# Side-chain recognition between a minibinder and a BlaI/MecI/CopY family regulator

The target was a bacterial transcriptional regulator of the BlaI/MecI/CopY family.

Target sequence: MARKRTKGFTEREAEILSILWDMGQASVADIRKRLIGSPTASTVRTLLTVMAGRGFVADDGTGYAKLYHAKIDKQAGQHSALKRLIDTVFGGSTEDMLLRLMEEEDVDIERLKKLRRKLDEMGK

Starting binder sequence: MEKIYKIIEKLEKGNYSVEELLELLDEAYEEAKKERKKRGDKSEEGKDSLFLIKVLRAILKKNPNDPIVLEAIIEAAIEILSFFIALMFSN

Predicted complex (target, then binder):
Amino acid sequence: MARKRTKGFTEREAEILSILWDMGQASVADIRKRLIGSPTASTVRTLLTVMAGRGFVADDGTGYAKLYHAKIDKQAGQHSALKRLIDTVFGGSTEDMLLRLMEEEDVDIERLKKLRRKLDEMGK
Amino acid sequence: MEKIYKIIEKLEKGNYSVEELLELLDEAYEEAKKERKKRGDKSEEGKDSLFLIKVLRAILKKNPNDPIVLEAIIEAAIEILSFFIALMFSN
């Protein structure tokens, strides 16, 4: 059977992440107001509970009006997927991956240099 | 944006040949580029999304017969495209 992959998130989860990136942190009420379709507070709490269990968000403590924040960083979050690829395919060697990519004629060298710097910052 | 979600669904459910996965990555790139233009996205994060899809494509071309590589590419593509959708909601 096809293996379920758990690394992506749904359109609704993407909406919530974008709201949290914009606000920094937000309550259920704040999130609800910004969501398309005006779902109920109960629906938003359920989504946040699922997202927290999957590691996408966290609340900032135990309080009556919980404030949530994104655990996925807006500026660096998509590079984590590439970091895992490096670990799996290149034995953790970013340099081996970069050397392989430089053999490609269509590679934007300036963006490759930026990618190297971002991966180095994540690896510290 | 619906077309990008359909690509994610295909990636989540299917087993693909290298050729089929290359085609999906090319489609993902073109649809993401269209969506960025539609939304007026000028962010570095959006530019990075397009570049990372090309990186995945290049890696796949160099390792076409390794099922470990294929699975790693599929998972990375799902994450990058899901993240891209969240970026587009922010714009």
């Amino acid at each position: 059977m096809a293996r379920k992959r758990t690394k992506g998130f749904t359109e609704r989860e993407a909406e919530i992440l974008s709201i949290l990136w914009d606000m920094g942190q937000a309550s259920v009420a704040d999130i609800r107001k910004r969501l398309i379709g005006s779902p109920t507070a109960s629906t938003v709490r359920t989504l946040l509970t699922v997202m927290a269990g999957r590691g996408f968000v966290a609340d900032d403590g135990t309080g009556y009006a919980k404030l949530y924040h994104a655990k996925i960083d807006k500026q660096a979050g998509q590079h984590s997927a590439l970091k895992r690829l490096i670990d799996t395919v290149f034995g953790g060697s970013t340099e081996d991956m970069l050397l392989r990519l430089m053999e490609e004629e269509d590679v934007d060298i300036e963006r490759l240099k930026k990618l190297r710097r971002k991966l180095d910052e994540m690896g510290k | 944006m619906e077309k990008i979600y359909k690509i994610i669904e295909k990636l989540e459910k299917g087993n693909y040949s290298v050729e089929e996965l290359l085609e999906l990555l090319d489609e993902a790139y073109e649809e993401a580029k269209k969506e960025r233009k539609k939304r007026g996205d000028k962010s570095e994060e959006g530019k990075d999304s397009l570049f990372l899809i090309k990186v995945l494509r290049a890696i796949l071309k160099k390792n076409p017969n390794d099922p470990i590589v294929l699975e790693a590419i599929i998972e990375a593509a799902i994450e990058i495209l899901s993240f891209f959708i969240a970026l587009m909601f922010s714009n």

All structures and outcomes described here came from computed predictions of the interface, and no affinity was measured.

## 1. Glu44Tyr/Val69Leu/Glu79Asp

Within the starting binder, which served as the first template, Glu44Tyr/Val69Leu/Glu79Asp decreased the predicted affinity. Binder Glu44 had formed salt bridges with target Arg111 and Lys114, which the neutral tyrosine only grazed. The shorter Asp79 kept the bridge to target Arg84 but no longer reached target Lys7, while Leu69 still lay against target Val89. Lost charge pairing was a plausible cause, though the edits were not separated.

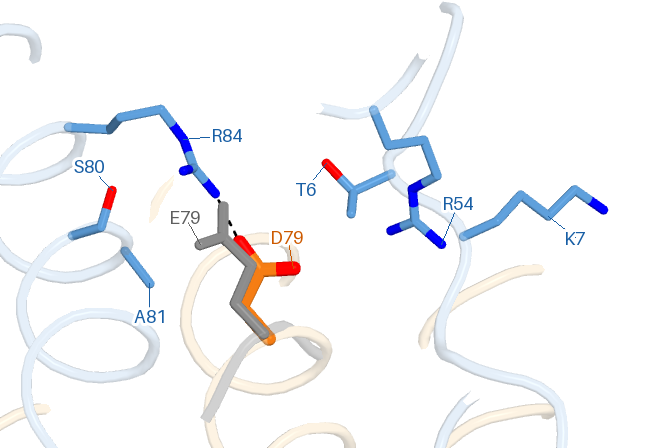
Glu79Asp near target Lys7, Ala81 and Arg84, with the old side chain in gray, the new one in orange and target residues in blue. The close-ups each come from a single predicted structure, whose polar contacts are dashed; the discussion ignores those that don't recur across predictions.

## 2. Val69Ala/Phe89Leu

Once Val69Ala/Phe89Leu was in the sequence, computed affinity was higher. Both edits trimmed nonpolar side chains on binder helix 4. Ala69 still met target Val89, and Leu89 retained target Ala14 and Glu15 while releasing Glu11. The binder's last two residues gained contacts with target Ser18 and Asp22, suggesting that the helix end settled more closely. This variant became the template.

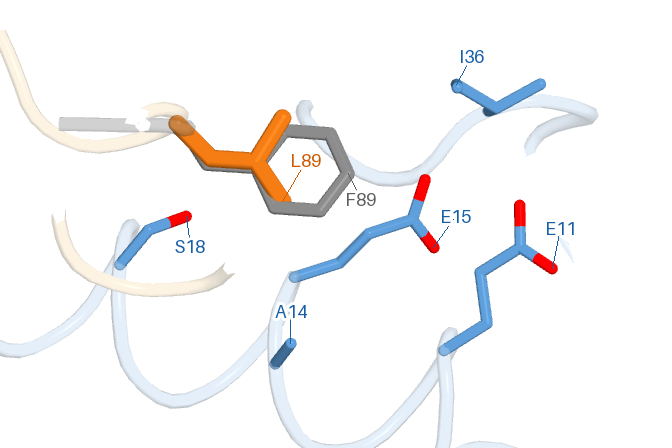
Phe89Leu beside target Glu11, Ala14, Glu15 and Ser18.

## 3. Glu12Tyr/Ile59Trp/Ala86Leu

Set against the template, Glu12Tyr/Ile59Trp/Ala86Leu was predicted to bind far worse. Ile59, on binder helix 3, had nestled among target Leu85, Phe90 and Met97. Tryptophan kept only Phe90 of these, moving toward target Val89 and Leu101, and binder Val55 lost its own contact with Leu101. Tyr12 and Leu86 both touched more of the target than their predecessors, so the added bulk may have made contacts at the expense of fit.

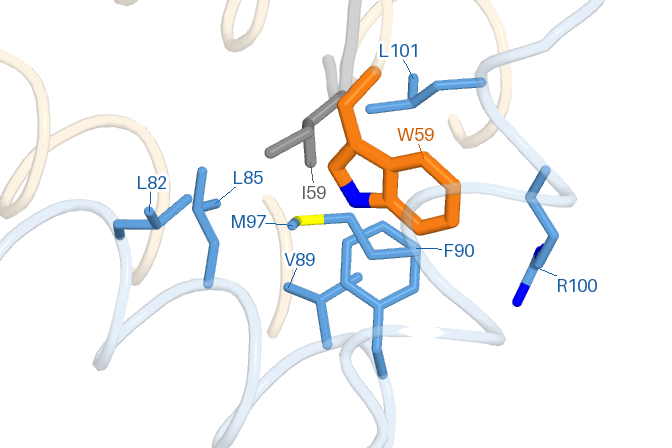
Ile59Trp among target Leu85, Val89, Phe90, Met97 and Leu101.

## 4. Phe51Ser/Leu52Met/Phe83Leu

Phe51Ser/Leu52Met/Phe83Leu left the binder about as potent as the template in modelled binding. Ser51 gave up the ring's contacts with target Leu112 and Leu115, but the flexible Met52 reached target Ala81, Leu82 and Leu115, perhaps compensating. Leu83 preserved nonpolar contact with target Phe9 and Trp21. The template was retained.

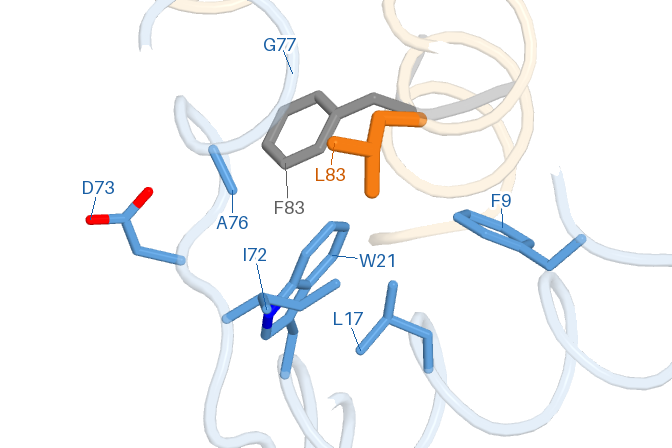
Phe83Leu beside target Phe9, Trp21, Ala76 and Gly77.

## 5. Tyr5Phe/Phe83Thr/Ala86Val

The Tyr5Phe/Phe83Thr/Ala86Val change lowered the binder's expected affinity. Binder Phe83 had spanned target Phe9, Trp21, Ile72, Lys74, Gly77 and Gln78, whereas the small, polar threonine reached only Gln78. Val86 extended alanine's contacts to target Phe9, Leu17 and Ser18, and Phe5 stayed on target Glu11. Vacating the aromatic ring's site seemed the likeliest liability.

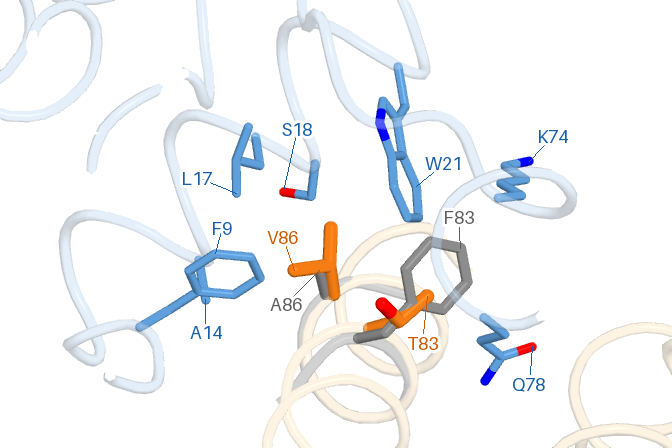
Phe83Thr and Ala86Val with target Phe9, Leu17, Trp21 and Gln78.

## 6. Asp48Ser/Lys61Asn/Ser82Trp

With Asp48Ser/Lys61Asn/Ser82Trp in place, predicted affinity was lower. Ser48 lost aspartate's salt bridges to target Arg111 and Lys114, and Asn61 lost lysine's bridge to target Glu104. Trp82 kept the hydrogen bond to the backbone of target Phe9 but shifted from target Gly8 toward Thr10 and Glu11. Either the missing charges or the bulky indole could have been responsible.

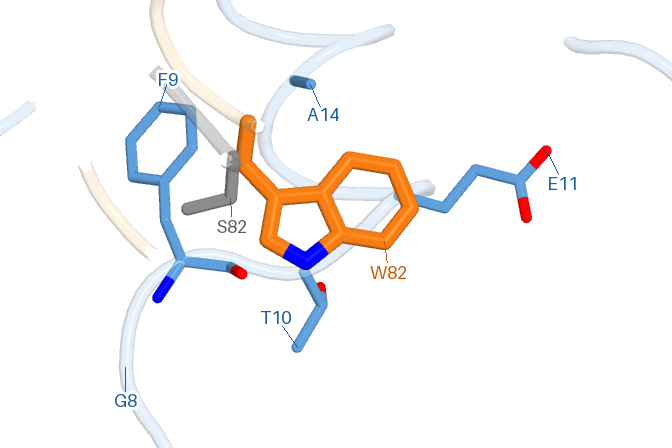
Ser82Trp alongside target Gly8, Phe9, Thr10 and Glu11.

## 7. Glu71Trp/Asn91His

For Glu71Trp/Asn91His, computed binding was much weaker than the template's. The backbone of the binder's terminal Asn91 had hydrogen-bonded to target Asp22; histidine found no lasting partner, and binder Ser90 left target Ser18. Glu71 had only brushed target Arg3, and tryptophan made no stable contact. The helix end may have loosened, but these modest changes did not explain so large a decline.

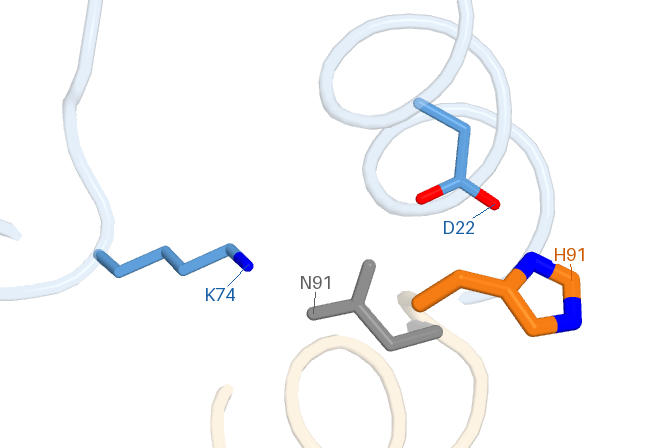
Asn91His with target Asp22 and Lys74.

## 8. Tyr5Ile/Leu52Gln/Ser82Leu

Tyr5Ile/Leu52Gln/Ser82Leu rendered the binder less potent in the prediction. Leu82, lacking serine's hydroxyl, lost the hydrogen bond to the backbone of target Phe9 and lay instead against target Thr10, Glu13, Ala14 and Phe56. Binder Glu12 gained a salt bridge to target Arg54 but approached the like charge of target Glu13. Ile5 added target Thr10, and Gln52 hydrogen-bonded to target His79. These gains apparently did not repay the rearrangement around binder position 82.

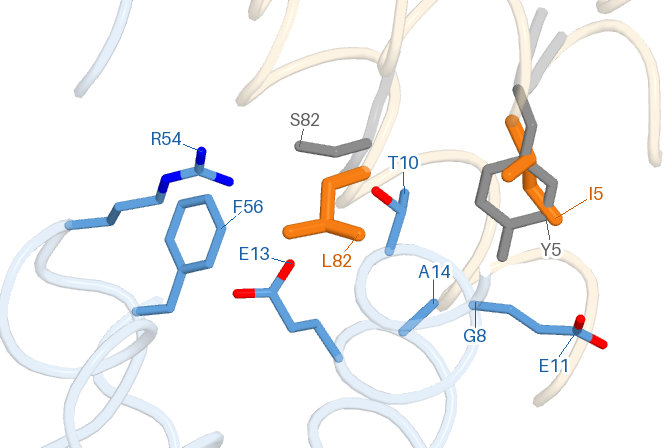
Ser82Leu and Tyr5Ile near target Thr10, Glu11, Glu13, Ala14 and Phe56.

## 9. Lys13Arg/Ala86Ser/Leu87Val

Within the binder, Lys13Arg/Ala86Ser/Leu87Val reduced modelled affinity. Ser86 added a hydrogen bond to the backbone of target Ala14, but placed a hydroxyl in the largely nonpolar site beside target Trp21, where shedding water may have cost more than the bond returned. Val87 touched target Trp21 in place of Lys74. Binder position 13 had no persistent partner before or after.

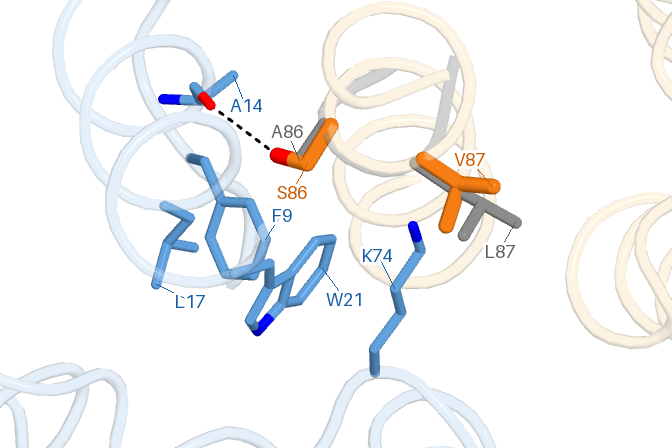
Ala86Ser and Leu87Val near target Ala14, Trp21 and Lys74.

## 10. Lys6Glu/Asp48Asn/Leu89Ser

Once Lys6Glu/Asp48Asn/Leu89Ser was introduced, expected affinity fell steeply. Asn48 hydrogen-bonded to target Gln78 and Arg111, but a neutral amide could not reproduce aspartate's salt bridges. Ser89 largely surrendered leucine's packing against target Ala14 and Glu15, while binder position 6 remained unengaged. Weakening a charged anchor on helix 3 and a nonpolar one on helix 4 together may have accounted for the fall.

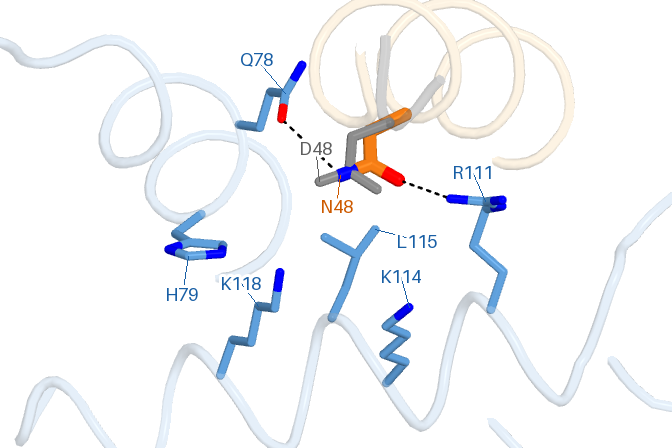
Asp48Asn among target Gln78, His79, Arg111, Lys114 and Leu115.

## 11. Tyr5Phe/Ser82Asn/Ala86Val

Compared with the template, Tyr5Phe/Ser82Asn/Ala86Val was predicted to bind better. Asn82 hydrogen-bonded to the target backbone at Lys7 as well as Phe9, a role suited to an amide that can both donate and accept. Val86 again fitted among target Phe9, Ala14, Leu17, Ser18 and Trp21. On helix 1, Phe5 added target Thr10, and binder Ile8 and Glu12 engaged target Gly8.

Variant 5 had shared Tyr5Phe and Ala86Val, so the contrast arose from keeping Phe83, introducing Asn82, or both. All three edits passed into the template.

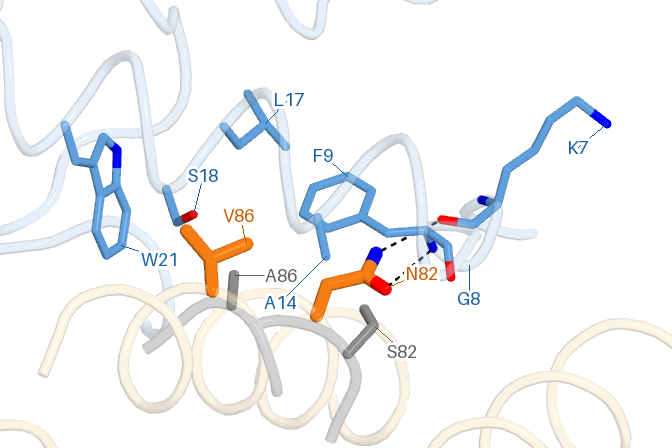
Ala86Val and Ser82Asn with target Lys7, Gly8, Phe9, Leu17 and Trp21.

## 12. Lys47Gln/Asp48Glu/Ile73Thr

Lys47Gln/Asp48Glu/Ile73Thr made the binder less potent than the new template in computed binding. Gln47 removed a positive charge close to target Arg111. Glu48 kept the salt bridge to that arginine and exchanged the one to target Lys118 for a hydrogen bond to target His79. Thr73, like isoleucine, scarcely reached target Leu85. These contacts offered no clear cause, although the polar threonine may have disturbed the binder's own packing.

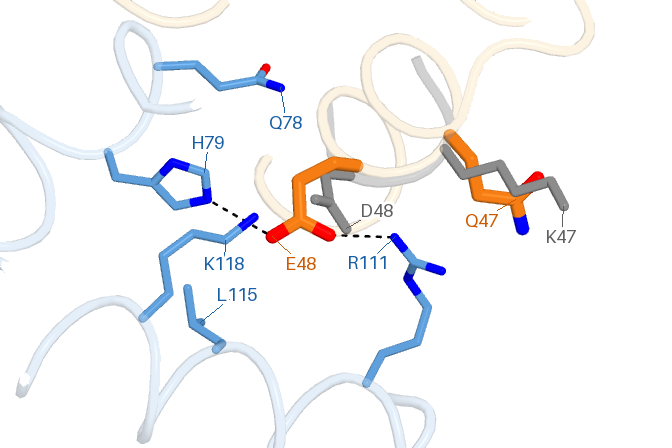
Asp48Glu and Lys47Gln near target His79, Arg111 and Lys118.

## 13. Asp66Asn/Ala76Leu/Ile80Thr

The Asp66Asn/Ala76Leu/Ile80Thr change sharply decreased predicted affinity. Locally, little differed: binder loop position 66 remained without a target partner, Leu76 still rested on target Ala81, and Thr80 still skimmed target Gln78. Farther away, binder Leu11, Gly14 and Asn15 all lost hydrogen bonds to target Arg5. Altered packing between the binder's helices could have transmitted such an effect.

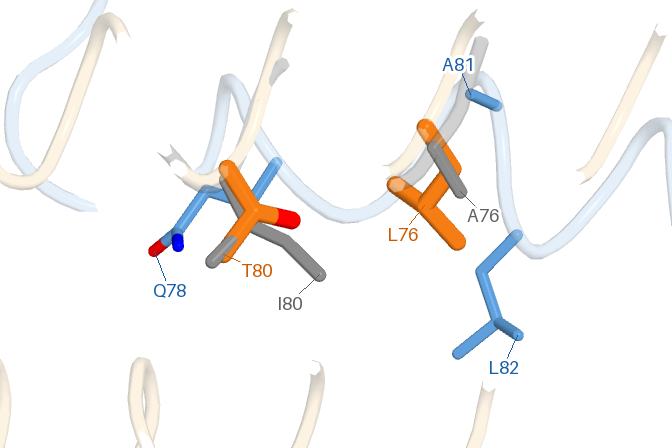
Ala76Leu and Ile80Thr beside target Gln78, Ala81 and Leu82.

## 14. Glu2Lys/Asp48Glu/Ile85Ser

With Glu2Lys/Asp48Glu/Ile85Ser in the sequence, modelled affinity was higher. Charge reversal at the previously unengaged binder position 2 created a salt bridge to target Glu11. Glu48 again bonded to target His79 and Arg111, and binder Lys47 withdrew from that arginine. Ser85 relinquished most of isoleucine's contact with target Phe9 and Ala14. Since Asp48Glu had also appeared in the unfavorable variant 12, the new salt bridge was an attractive but unproven explanation. This variant became the template.

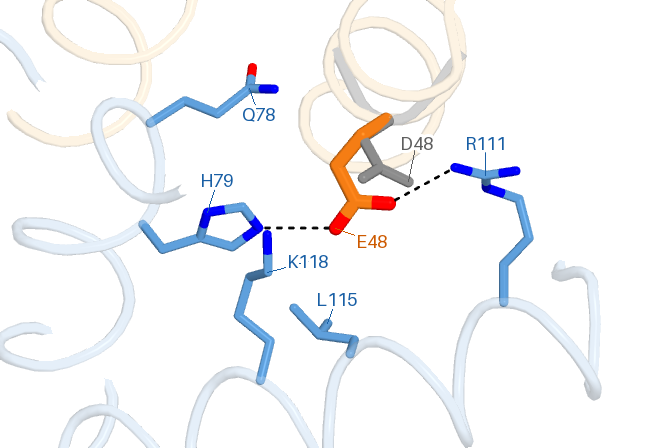
Asp48Glu among target Gln78, His79, Arg111 and Lys118.

## 15. Phe51Ser/Lys62Arg

Against this template, Phe51Ser/Lys62Arg fared far worse in predicted binding. No reliable bound arrangement emerged, so the new contacts could not be read. In the template, Phe51 had covered target Val107, Arg111, Leu112 and Leu115, while Lys62 paired with target Glu103 and Glu104. Phe51Ser had been tolerated in variant 4, possibly thanks to Met52, but the different template or Lys62Arg could also have explained the contrast.

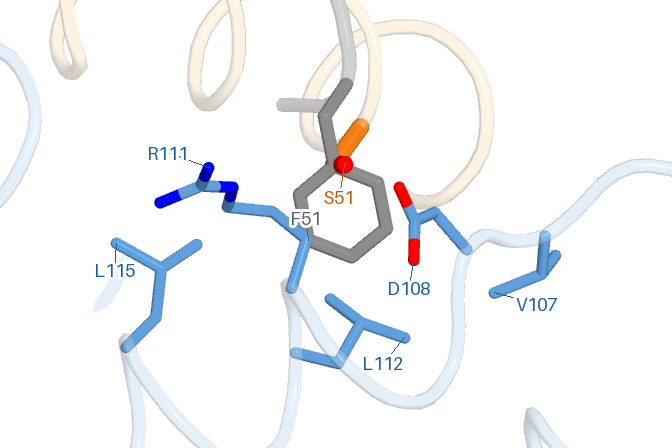
The site of Phe51Ser, with target Val107, Arg111, Leu112 and Leu115.

## 16. Glu79Gly/Ile80Gln

Glu79Gly/Ile80Gln left the binder's expected potency about equal to the template's. Gly79 lost glutamate's hydrogen bonds to the backbone of target His79, Ser80 and Ala81. Gln80 formed one to the backbone of target Gln78, and binder Val55 gained contact with target Leu82, perhaps balancing the loss. The edits were not adopted.

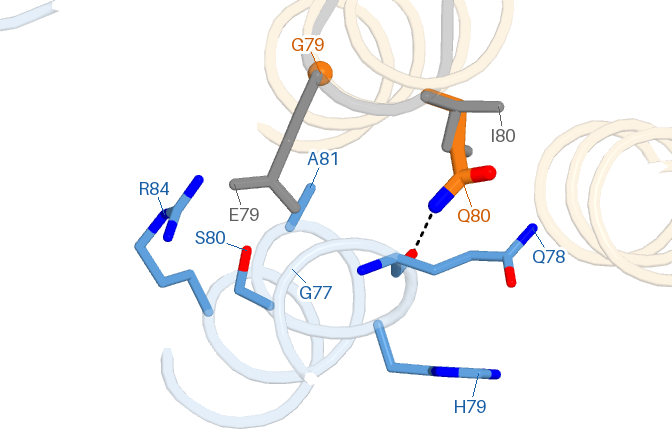
Glu79Gly and Ile80Gln alongside target Gln78, His79, Ser80 and Ala81.

## The resulting design

Variant 14 was the best overall, with a confidently modelled interface and far better predicted binding than the start. It carried Glu2Lys/Tyr5Phe/Asp48Glu/Val69Ala/Ser82Asn/Ile85Ser/Ala86Val/Phe89Leu.

Final binder sequence: MKKIFKIIEKLEKGNYSVEELLELLDEAYEEAKKERKKRGDKSEEGKESLFLIKVLRAILKKNPNDPIALEAIIEAAIEILNFFSVLMLSN

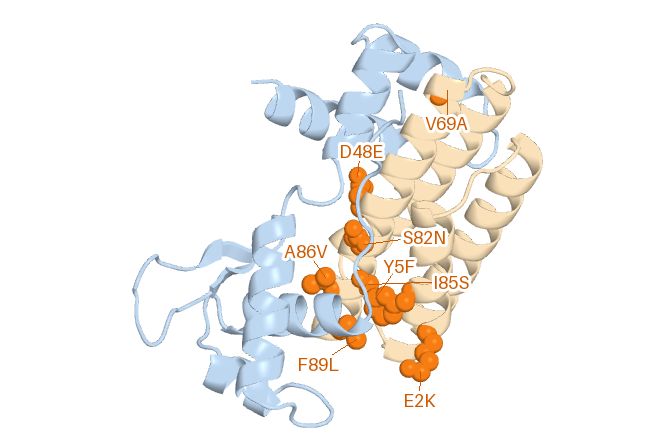
The whole final complex, with the target in pale blue, the binder in pale orange and side chains that differ from the start as orange spheres.

## What the predictions favored

Because every variant combined edits, preferences at single positions remained inferences. On binder helix 4, the predictions favored nonpolar residues over the target surface around Phe9, Ala14 and Trp21: phenylalanine at 83 (with leucine tolerated once), valine at 86 and leucine at 89. Position 82 suited a compact hydrogen-bonding side chain, particularly asparagine, facing the target backbone.

On helix 3, they favored an acid at 48 opposite target Arg111, hydrophobic cover for target Leu115 from position 51 or 52, and isoleucine at 59 against target Leu85, Phe90 and Met97. Complementary charges completed the interface, with binder Glu44 near target Arg111 and Lys114, Lys62 near target Glu103 and Glu104, and Lys2 near target Glu11. The end of helix 1 and its adjoining loop held target Arg5.

The changes to avoid, judging by the disfavored combinations, were neutral residues at binder positions 44 and 48, added bulk at 59, 71 and 76, large hydrophobic groups at 82, and small polar side chains at 83, 86 and 89.